# Substitutions in an antibody against a HEAT repeat protein

A helical surface rich in lysine, arginine and glutamate poses a chemical problem: its charges are already well solvated, and a binder must compensate for the water it displaces. The site here, on a HEAT repeat domain-containing protein from a Clostridiaceae bacterium, mixed such charges with a few nonpolar side chains.

Target sequence: MFAVTVQKVEKWAQKKKINKLISKGLSSDNKEVRIAAISALGKCGDESAMHQLIGLLRDPDADIRCAVVEALGTMANPRSLEFVKQAMNNESDEKVREKAKWAVNQIREKIAKIEKE

Starting antibody Fv: VH: EVQLQESGPSLVKPSQTLSLTCSVTGDSVTSQAWSWIRKFPGNKLEYMGYIRRSGGTYYHPSLKSRISITRDTSKNQHYLQLSSVTTEDTATYYCANRALNYWGEGTLVTVSA VL: DIVLTQSPATLSVTPGDSVSLSCRASQSVYGFLHWYQQKSHESPRLLIKYVDERLSGIPSRFSGSGSGTDFTLSINSVETEDFGMYFCQQRFSDPQTFGGGTKLEIK

Structure prediction before any mutation:
């Protein structure tokens, strides 16, 4: 079985292969591949991607949690607000907590924009 | 500061069309979305619908066949029309922005023969 | 439709008491839960948006909490101007719906 590479993840992101990002990228044993898949899912804006990222908010690795809150902040889907706020409030790692605060603000700004439309 | 004021008849007969005006001051009627809400006797609130900045609308499904929300940019007003009213439409009617942080004073409309 | 059940229906208190008002949703509303105050002969006033975000000008004795389906409005040391109706509202799913309200009254 060939190892998944960051280059494969980037190609899947370009072609919007969300199922492969989830099934092969997020499940990788390679942390750099996992982070690349998390970032790609944040940019795609898909609802299924949001649910997968929410499930990773409690990952034991602080680098993964940081990537996840950043991806959710980039996506800025209003339905993720509750979960990112909870992650921010429960987070022990200072860097992750600061990124989660940024993500909450990004989502709040998106909600405010939608409410004016 | 945004201010909203409802106006229109306080008494409407069954089967008629209820027509209300919301006058907007301190903001343009096209700068955000605007809502109508009503409060029935007994303190039950119902969100009726809104008109978007684009002019598109959303209506509560139970009212969809009878409701119209429109606006006039030259008068800076938006409007509620509710057709075929019954006594069950007796309520205090409020206009508000979509975020519901600005409300009009409300106007009681009684539907009675 | 998402049903919001508020309890108690009436809460009789003395100024200075601290109270909690409950709002329970029939399904998850993902934090799209807001609180309004309405005093006699006044329009509703938005107090708290998105569970816990107090609007500017709302006294700090008002706070919100909760998640999923269970939400609480807390008033720490009730003041005489606080008596009136309190409504929760969900804006997660159309149609947007309000709870039946809690009346906060003096006793």
């Amino acid at each position: 079985m060939f190892a998944v590479t960051v280059q494969k993840v980037e190609k899947w992101a370009q072609k919007k292969k969300i199922n492969k990002l989830i099934s092969k990228g997020l499940s990788s044993d390679n942390k750099e591949v996992r982070i690349a898949a998390i970032s790609a899912l944040g940019k795609c804006g898909d609802e299924s991607a949001m649910h997968q990222l929410i499930g990773l908010l409690r990952d034991p690795d602080a680098d993964i949690r940081c990537a996840v809150v950043e991806a959710l902040g980039t996506m800025a889907n209003p339905r993720s607000l509750e979960f990112v706020k909870q992650a921010m409030n429960n987070e022990s790692d200072e860097k992750v907590r600061e990124k989660a605060k940024w993500a909450v603000n990004q989502i709040r700004e998106k909600i405010a924009k939608i409410e004016k439309e | 500061e945004v201010q909203l004021q409802e106006s229109g008849p306080s008494l409407v007969k069954p089967s008629q069309t209820l027509s209300l005006t919301c006058s907007v001051t301190g903001d343009s009627v096209t700068s955000q979305a605007w809502s109508w809400i009503r409060k029935f006797p007994g303190n039950k609130l119902e969100y009726m619908g809104y008109i978007r900045r684009s002019g598109g609308t959303y209506y509560h499904p139970s009212l969809k066949s009878r409701i119209s929300i429109t606006r006039d940019t030259s008068k800076n007003q938006h409007y509620l029309q509710l057709s075929s009213v019954t006594t069950e439409d007796t309520a205090t009617y409020y206009c508000a922005n979509r975020a519901l942080n600005y409300w009009g004073e409300g106007t009681l409309v009684t539907v009675s023969a | 439709d998402i049903v919001l059940t508020q309890s108690p229906a009436t809460l009789s208190v003395t100024p200075g008491d601290s109270v909690s008002l409950s709002c329970r949703a029939s399904q998850s509303v993902y934090g799209f839960l807001h609180w309004y105050q309405q005093k006699s002969h006044e329009s509703p006033r938005l107090l708290i948006k998105y569970v816990d975000e107090r609007l500017s000008g709302i006294p700090s004795r008002f706070s919100g909490s909760g998640s999923g389906t269970d939400f609480t409005l807390s008033i720490n040391s009730v003041e005489t101007e606080d008596f009136g109706m309190y409504f929760c509202q969900q804006r997660f799913s159309d149609p947007q719906t309000f709870g039946g309200g809690t009346k906060l009254e003096i006793k």

HC and LC mark the antibody's heavy and light chain residues, numbered sequentially along each chain. All structures and binding outcomes came from prediction, not measurement. Each variant was built on and compared with the working design, the best so far.

Variant 1. HC Thr57 to Ala was paired with LC Phe92 to Asp. Thr57 had no steady target contact, while Phe92 lay against target Arg79. With both in place, predicted binding was about the same. Asp92 formed a salt bridge with Arg79, perhaps offset by contacts lost elsewhere, and the starting antibody remained the working design.

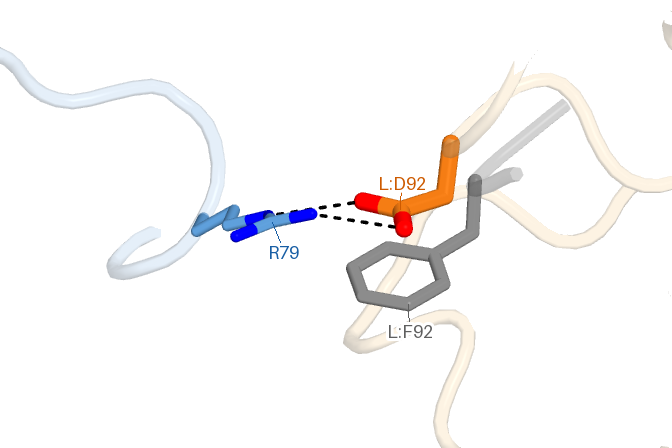
LC Phe92 to Asp is shown beside target Arg79, with the old side chain gray, the new one orange and the target blue. Here and below, any dashes link polar atoms that lie close in one sampled model; the text counts only contacts that most of the models share.

Variant 2. LC Leu55 to Met changed a CDR-L2 residue with no lasting target contact. It appeared to leave modelled binding essentially unchanged and was not kept. Methionine did not engage the target either.

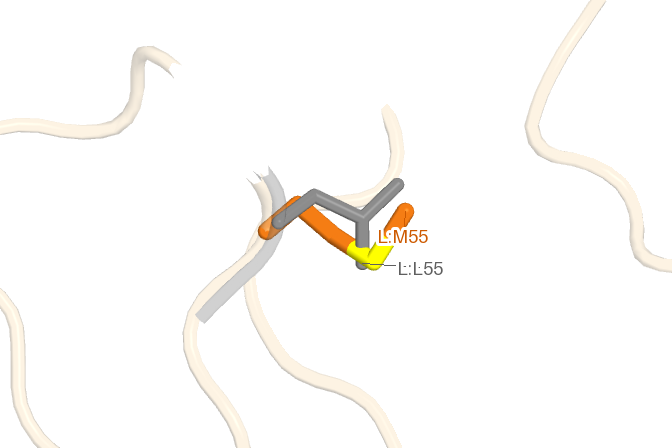
LC Leu55 to Met is shown with no target residue close enough to draw.

Variant 3. HC Gln32 to Phe accompanied LC Tyr50 to Asp. Gln32 rested on target Lys116; Tyr50 touched target Leu81 and Ile111 and hydrogen-bonded to Glu115 and, through its backbone, Lys85. Computed affinity declined. Phe32 only grazed Lys116, and Asp50 lost Ile111 and Glu115. New salt bridges elsewhere apparently did not repay those losses.

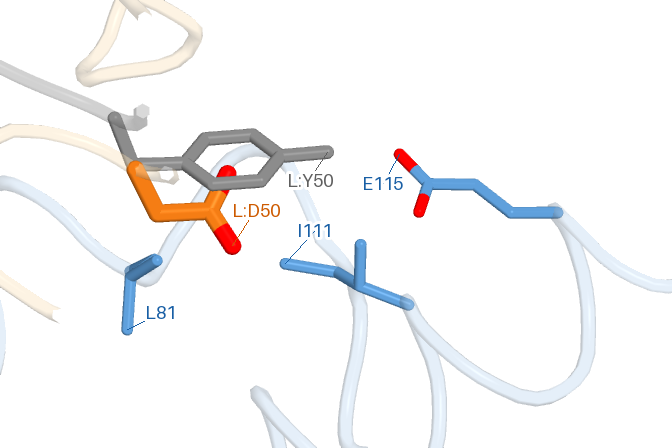
LC Tyr50 to Asp is shown with target Leu81, Ile111 and Glu115.

Variant 4. HC Ala33 to Asp came with LC Tyr30 to Lys. Ala33 brushed target Lys116 and Glu117, and Tyr30 lay against target Phe83. Predicted affinity fell sharply. No reliable bound structure emerged, so contacts could not explain the loss.

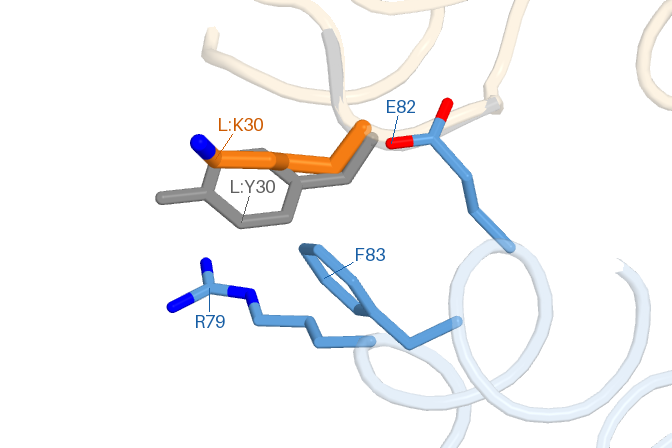
LC Tyr30 to Lys is overlaid on the earlier pose, near target Arg79, Glu82 and Phe83.

Variant 5. HC Arg52 to Asn was combined with LC Tyr30 to Asn. Arg52 scarcely reached target Glu117, while Tyr30 met target Phe83. This antibody was predicted to bind far worse. Its placement was uncertain, leaving the cause open.

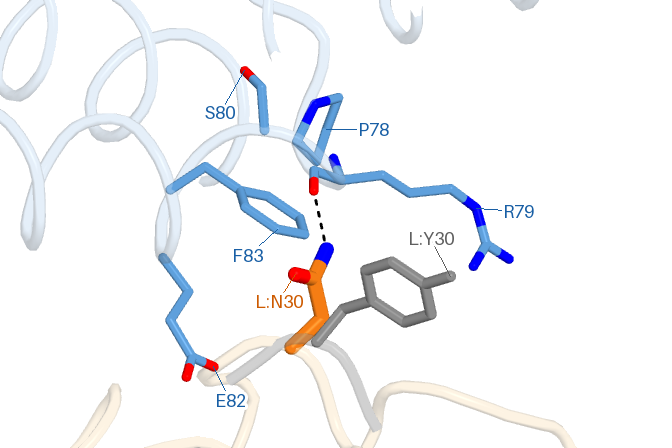
LC Tyr30 to Asn is shown with target Pro78, Arg79, Glu82 and Phe83.

Variant 6. LC Tyr30 to Asn alone replaced the ring touching target Phe83. It appeared to have little effect on predicted binding and was not retained. Asn30 hydrogen-bonded to the backbone of target Arg79, plausibly compensating for the ring. This implicated HC Arg52 to Asn, alone or in combination, in the preceding loss.

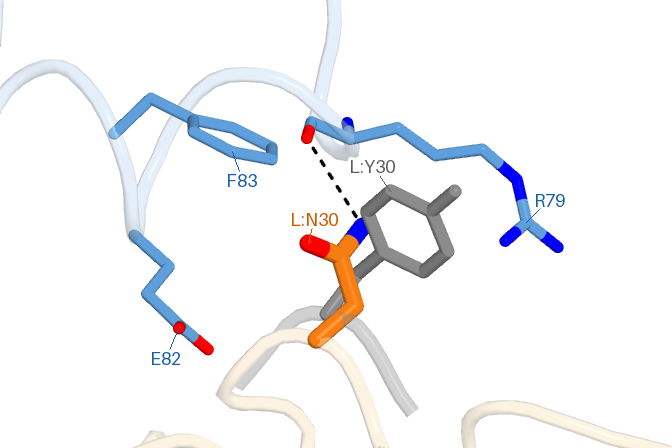
LC Tyr30 to Asn is shown with target Arg79, Glu82 and Phe83.

Variant 7. LC Gly31 to Tyr altered a CDR-L1 residue whose backbone hydrogen-bonded to target Glu82. Computed affinity showed a large decline, and no dependable pose was found. The loop may have needed glycine's small size or unusual backbone freedom.

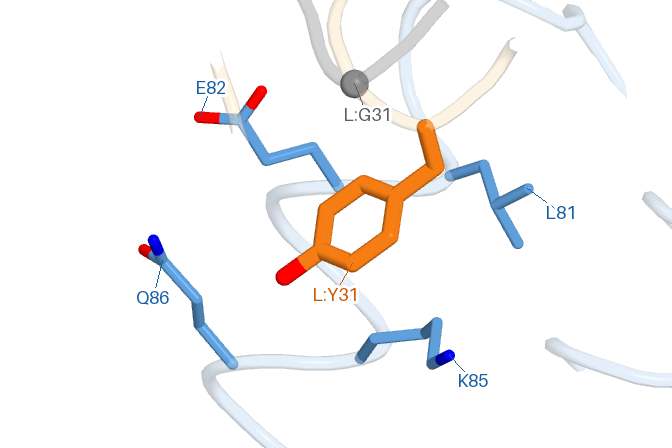
LC Gly31 to Tyr is shown with target Leu81, Glu82, Lys85 and Gln86.

Variant 8. HC Arg53 to Ile changed a CDR-H2 residue that lay along target Lys116 and Glu117, sharing a backbone hydrogen bond with the latter. Predicted affinity went down. Isoleucine kept that bond and the Lys116 contact but no longer packed against Glu117, which probably suited a long, positive side chain better.

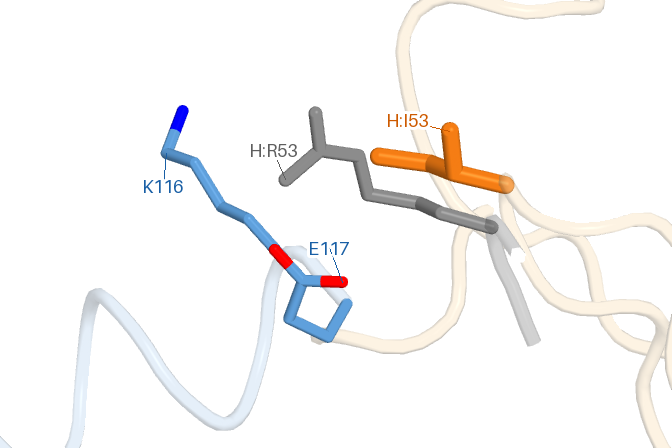
HC Arg53 to Ile is shown with target Lys116 and Glu117.

Variant 9. LC Tyr30 to Phe and LC Tyr50 to Phe removed two hydroxyls. Tyr30 touched target Phe83, while Tyr50 met target Leu81, Lys85, Ile111 and Glu115. The antibody was expected to bind about as well, and neither substitution was kept. Both rings held their packing, suggesting that the lost hydrogen bond to Glu115 had contributed little.

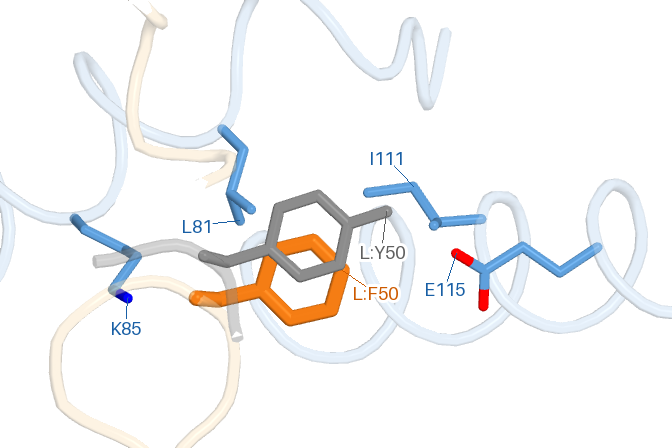
LC Tyr50 to Phe is shown with target Leu81, Lys85, Ile111 and Glu115.

Variant 10. HC Ser31 to Asp and HC Gln32 to Tyr altered neighbours in CDR-H1. Ser31 skimmed target Lys116, and Gln32 packed against it. The pair appeared to impair modelled binding. Both new residues only brushed Lys116, with no salt bridge from Asp31. As in variant 3, a ring may have fitted less well than flexible glutamine.

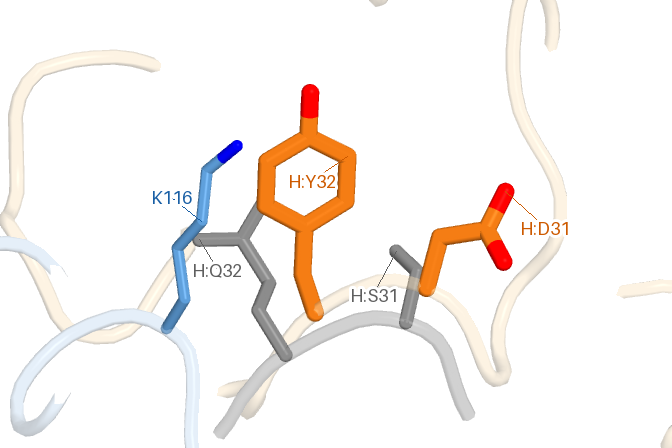
HC Ser31 to Asp and HC Gln32 to Tyr are shown with target Lys116.

Variant 11. HC Ala33 to Trp accompanied LC Phe92 to Pro. Ala33 lightly touched target Lys116 and Glu117; Phe92 rested on target Arg79. Computed affinity fell far below the working design's. Trp33 hydrogen-bonded to the Glu117 backbone, but HC Arg53 lost its own bond there and its Lys116 packing, while Pro92 made no steady contact. Either crowding by tryptophan or the loss at position 92 could have mattered.

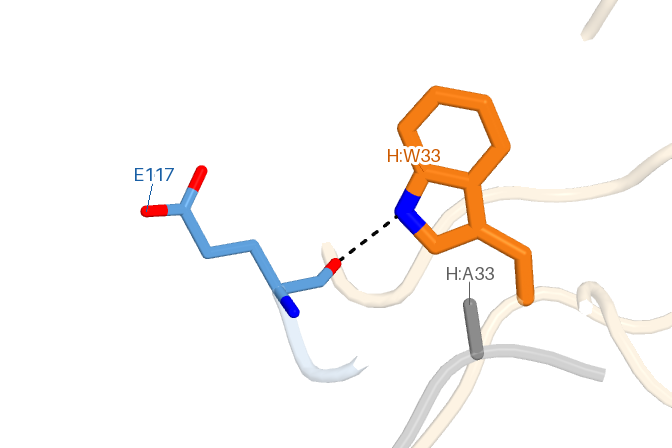
HC Ala33 to Trp is shown with target Glu117.

Variant 12. HC Arg53 to Phe came with LC Asp52 to Ile. Arg53 contacted target Lys116 and Glu117, and Asp52 formed a salt bridge with target Lys85. Predicted affinity dropped steeply. No trustworthy pose remained, though removing two complementary charges was a plausible cause.

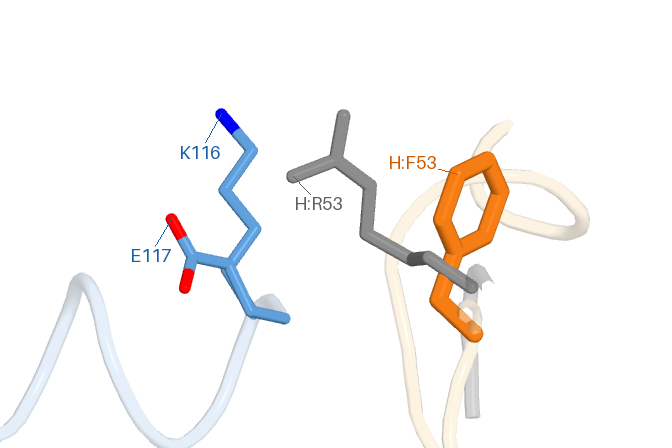
HC Arg53 to Phe is shown with target Lys116 and Glu117.

Variant 13. LC Gly31 to Ile was paired with LC Glu53 to Tyr. Gly31 hydrogen-bonded to target Glu82, and Glu53 made salt bridges with target Lys85 and Arg108. With these substitutions, predicted binding was far worse. The complex could not be modelled reliably; added bulk, lost charge pairing or both may have been responsible.

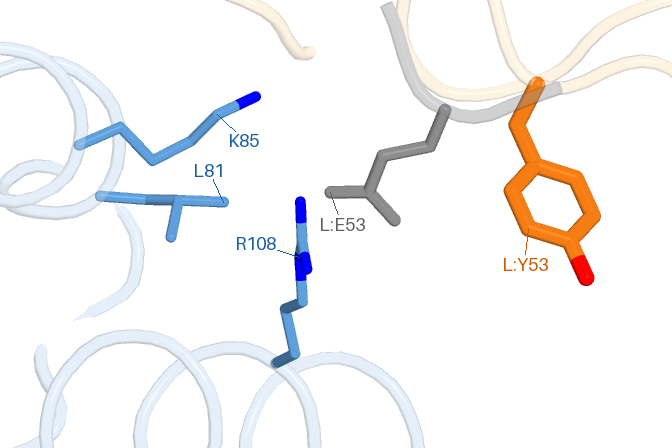
LC Glu53 to Tyr is shown with target Leu81, Lys85 and Arg108.

Variant 14. HC Asn101 to Asp accompanied LC Gly31 to Asp. Asn101, in CDR-H3, had no persistent target contact, whereas Gly31 bonded to target Glu82. The pair appeared to impair computed binding severely, leaving the pose unresolved. Aromatic, aliphatic and acidic replacements for Gly31 had now all accompanied large losses, suggesting intolerance of side chains generally.

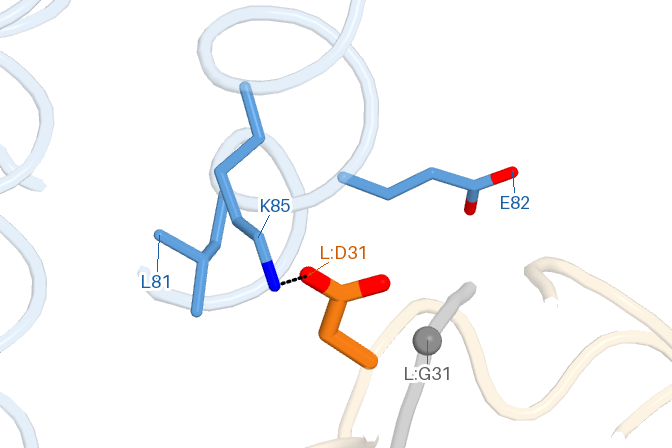
LC Gly31 to Asp is shown with target Leu81, Glu82 and Lys85.

Variant 15. HC Ser31 to Gly came with LC Tyr50 to Phe. Ser31 grazed target Lys116; Tyr50 contacted target Leu81, Lys85, Ile111 and Glu115. Expected affinity hardly departed from that of the working design, which remained the starting antibody. Gly31 in the HC made no steady contact, and LC Phe50 again preserved everything except the apparently dispensable Glu115 bond.

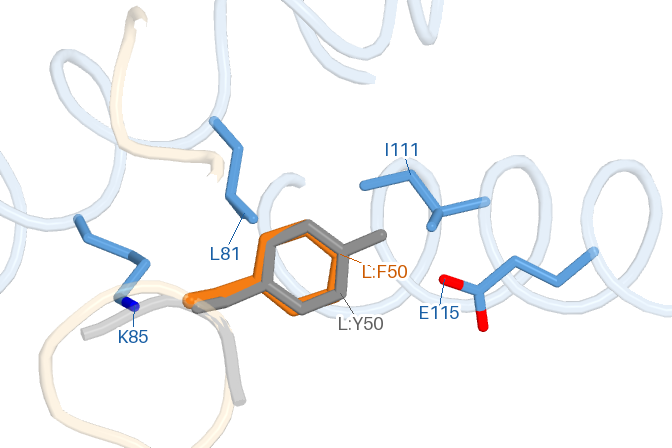
LC Tyr50 to Phe is shown with target Leu81, Lys85, Ile111 and Glu115.

Variant 16. HC Ala33 to Pro was combined with LC Phe92 to Asp. Ala33 brushed target Lys116 and Glu117, and Phe92 lay against target Arg79. Predicted affinity went up, and both substitutions entered the working design. Pro33 nestled against target Glu115, Lys116 and Glu117, Asp92 paired with Arg79, and HC Arg98 gained a hydrogen bond to the backbone of target Ile114. Some LC contacts were lost, including Gly31's bond to target Glu82. Since variant 1 had carried Asp92 without benefit, proline's compact ring was the likelier contributor, although it was never tested alone.

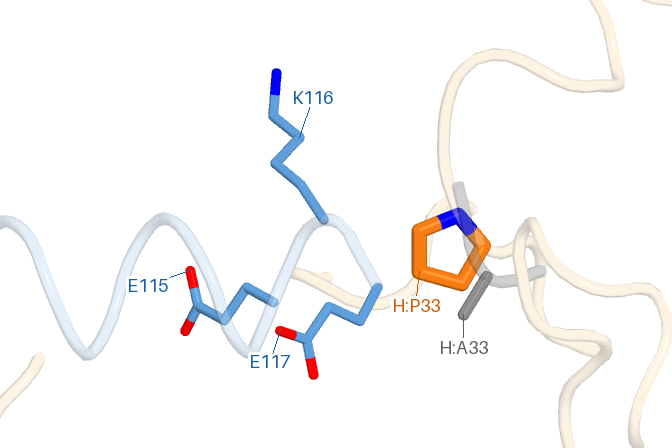
HC Ala33 to Pro is shown with target Glu115, Lys116 and Glu117.

Variant 17. LC Tyr50 to Arg accompanied LC Ser93 to Glu. Tyr50 still met target Leu81, Lys85, Ile111 and Glu115, while Ser93 scarcely reached target Arg79. With both in place, the antibody was predicted to bind better and became the working design. Arg50 lost Leu81 and Lys85 but kept Ile111 and formed a salt bridge with Glu115. Glu93 bridged to Arg79, and LC Gly31 regained its bond. Better charge matching probably helped, though the two contributions could not be separated.

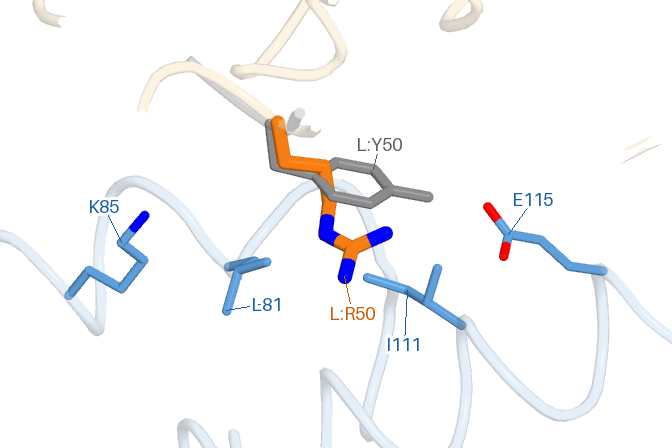
LC Tyr50 to Arg is shown with target Leu81, Lys85, Ile111 and Glu115.

Variant 18. LC Phe32 to Leu changed a CDR-L1 residue lying against target Pro78 and Ile111. It appeared to improve modelled binding and was kept. Leu32 touched only Pro78, but LC Arg50 gained packing on target Leu81 and a backbone bond to Lys85, and LC Glu53 settled against target Arg108. The smaller side chain may have let CDR-L2 sit closer.

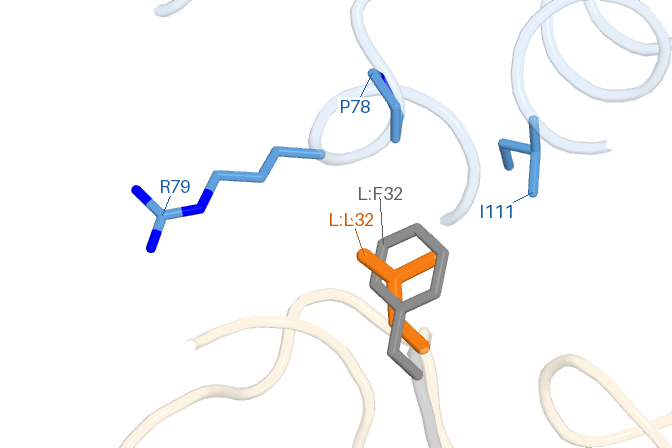
LC Phe32 to Leu is shown with target Pro78, Arg79 and Ile111.

Variant 18 was the best design overall, predicted to bind far better than the start. It carried HC Pro33 and LC Leu32, Arg50, Asp92 and Glu93.

Final sequence: VH: EVQLQESGPSLVKPSQTLSLTCSVTGDSVTSQPWSWIRKFPGNKLEYMGYIRRSGGTYYHPSLKSRISITRDTSKNQHYLQLSSVTTEDTATYYCANRALNYWGEGTLVTVSA VL: DIVLTQSPATLSVTPGDSVSLSCRASQSVYGLLHWYQQKSHESPRLLIKRVDERLSGIPSRFSGSGSGTDFTLSINSVETEDFGMYFCQQRDEDPQTFGGGTKLEIK

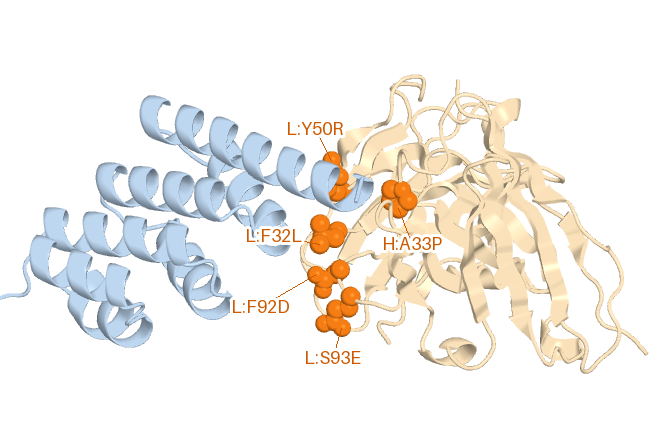
The final complex is shown with the target pale blue, the binder pale orange and the substituted side chains as orange spheres.

Against this target, the predictions favored matched charges around modest nonpolar packing. Acidic LC Asp92 and Glu93 faced target Arg79, LC Asp52 and Glu53 paired with target Lys85, and LC Glu53 also reached target Arg108. Basic LC Arg91 paired with target Glu115, HC Arg98 engaged target Ile114 and Glu115, and HC Arg53 lay along target Lys116 and Glu117. LC position 50 suited a side chain long enough to cover target Leu81 and Ile111, as arginine did in the final model, where its Glu115 bridge was no longer evident. Compact nonpolar residues suited HC position 33 and LC position 32.

The predictions most clearly disfavored replacing LC Gly31 or making HC Arg53 hydrophobic. Paired substitutions gave less direct warnings against aromatic rings at HC position 32, bulk or acid at HC position 33, replacing HC Arg52, a short acid at LC position 50, and removing the CDR-L2 carboxylates.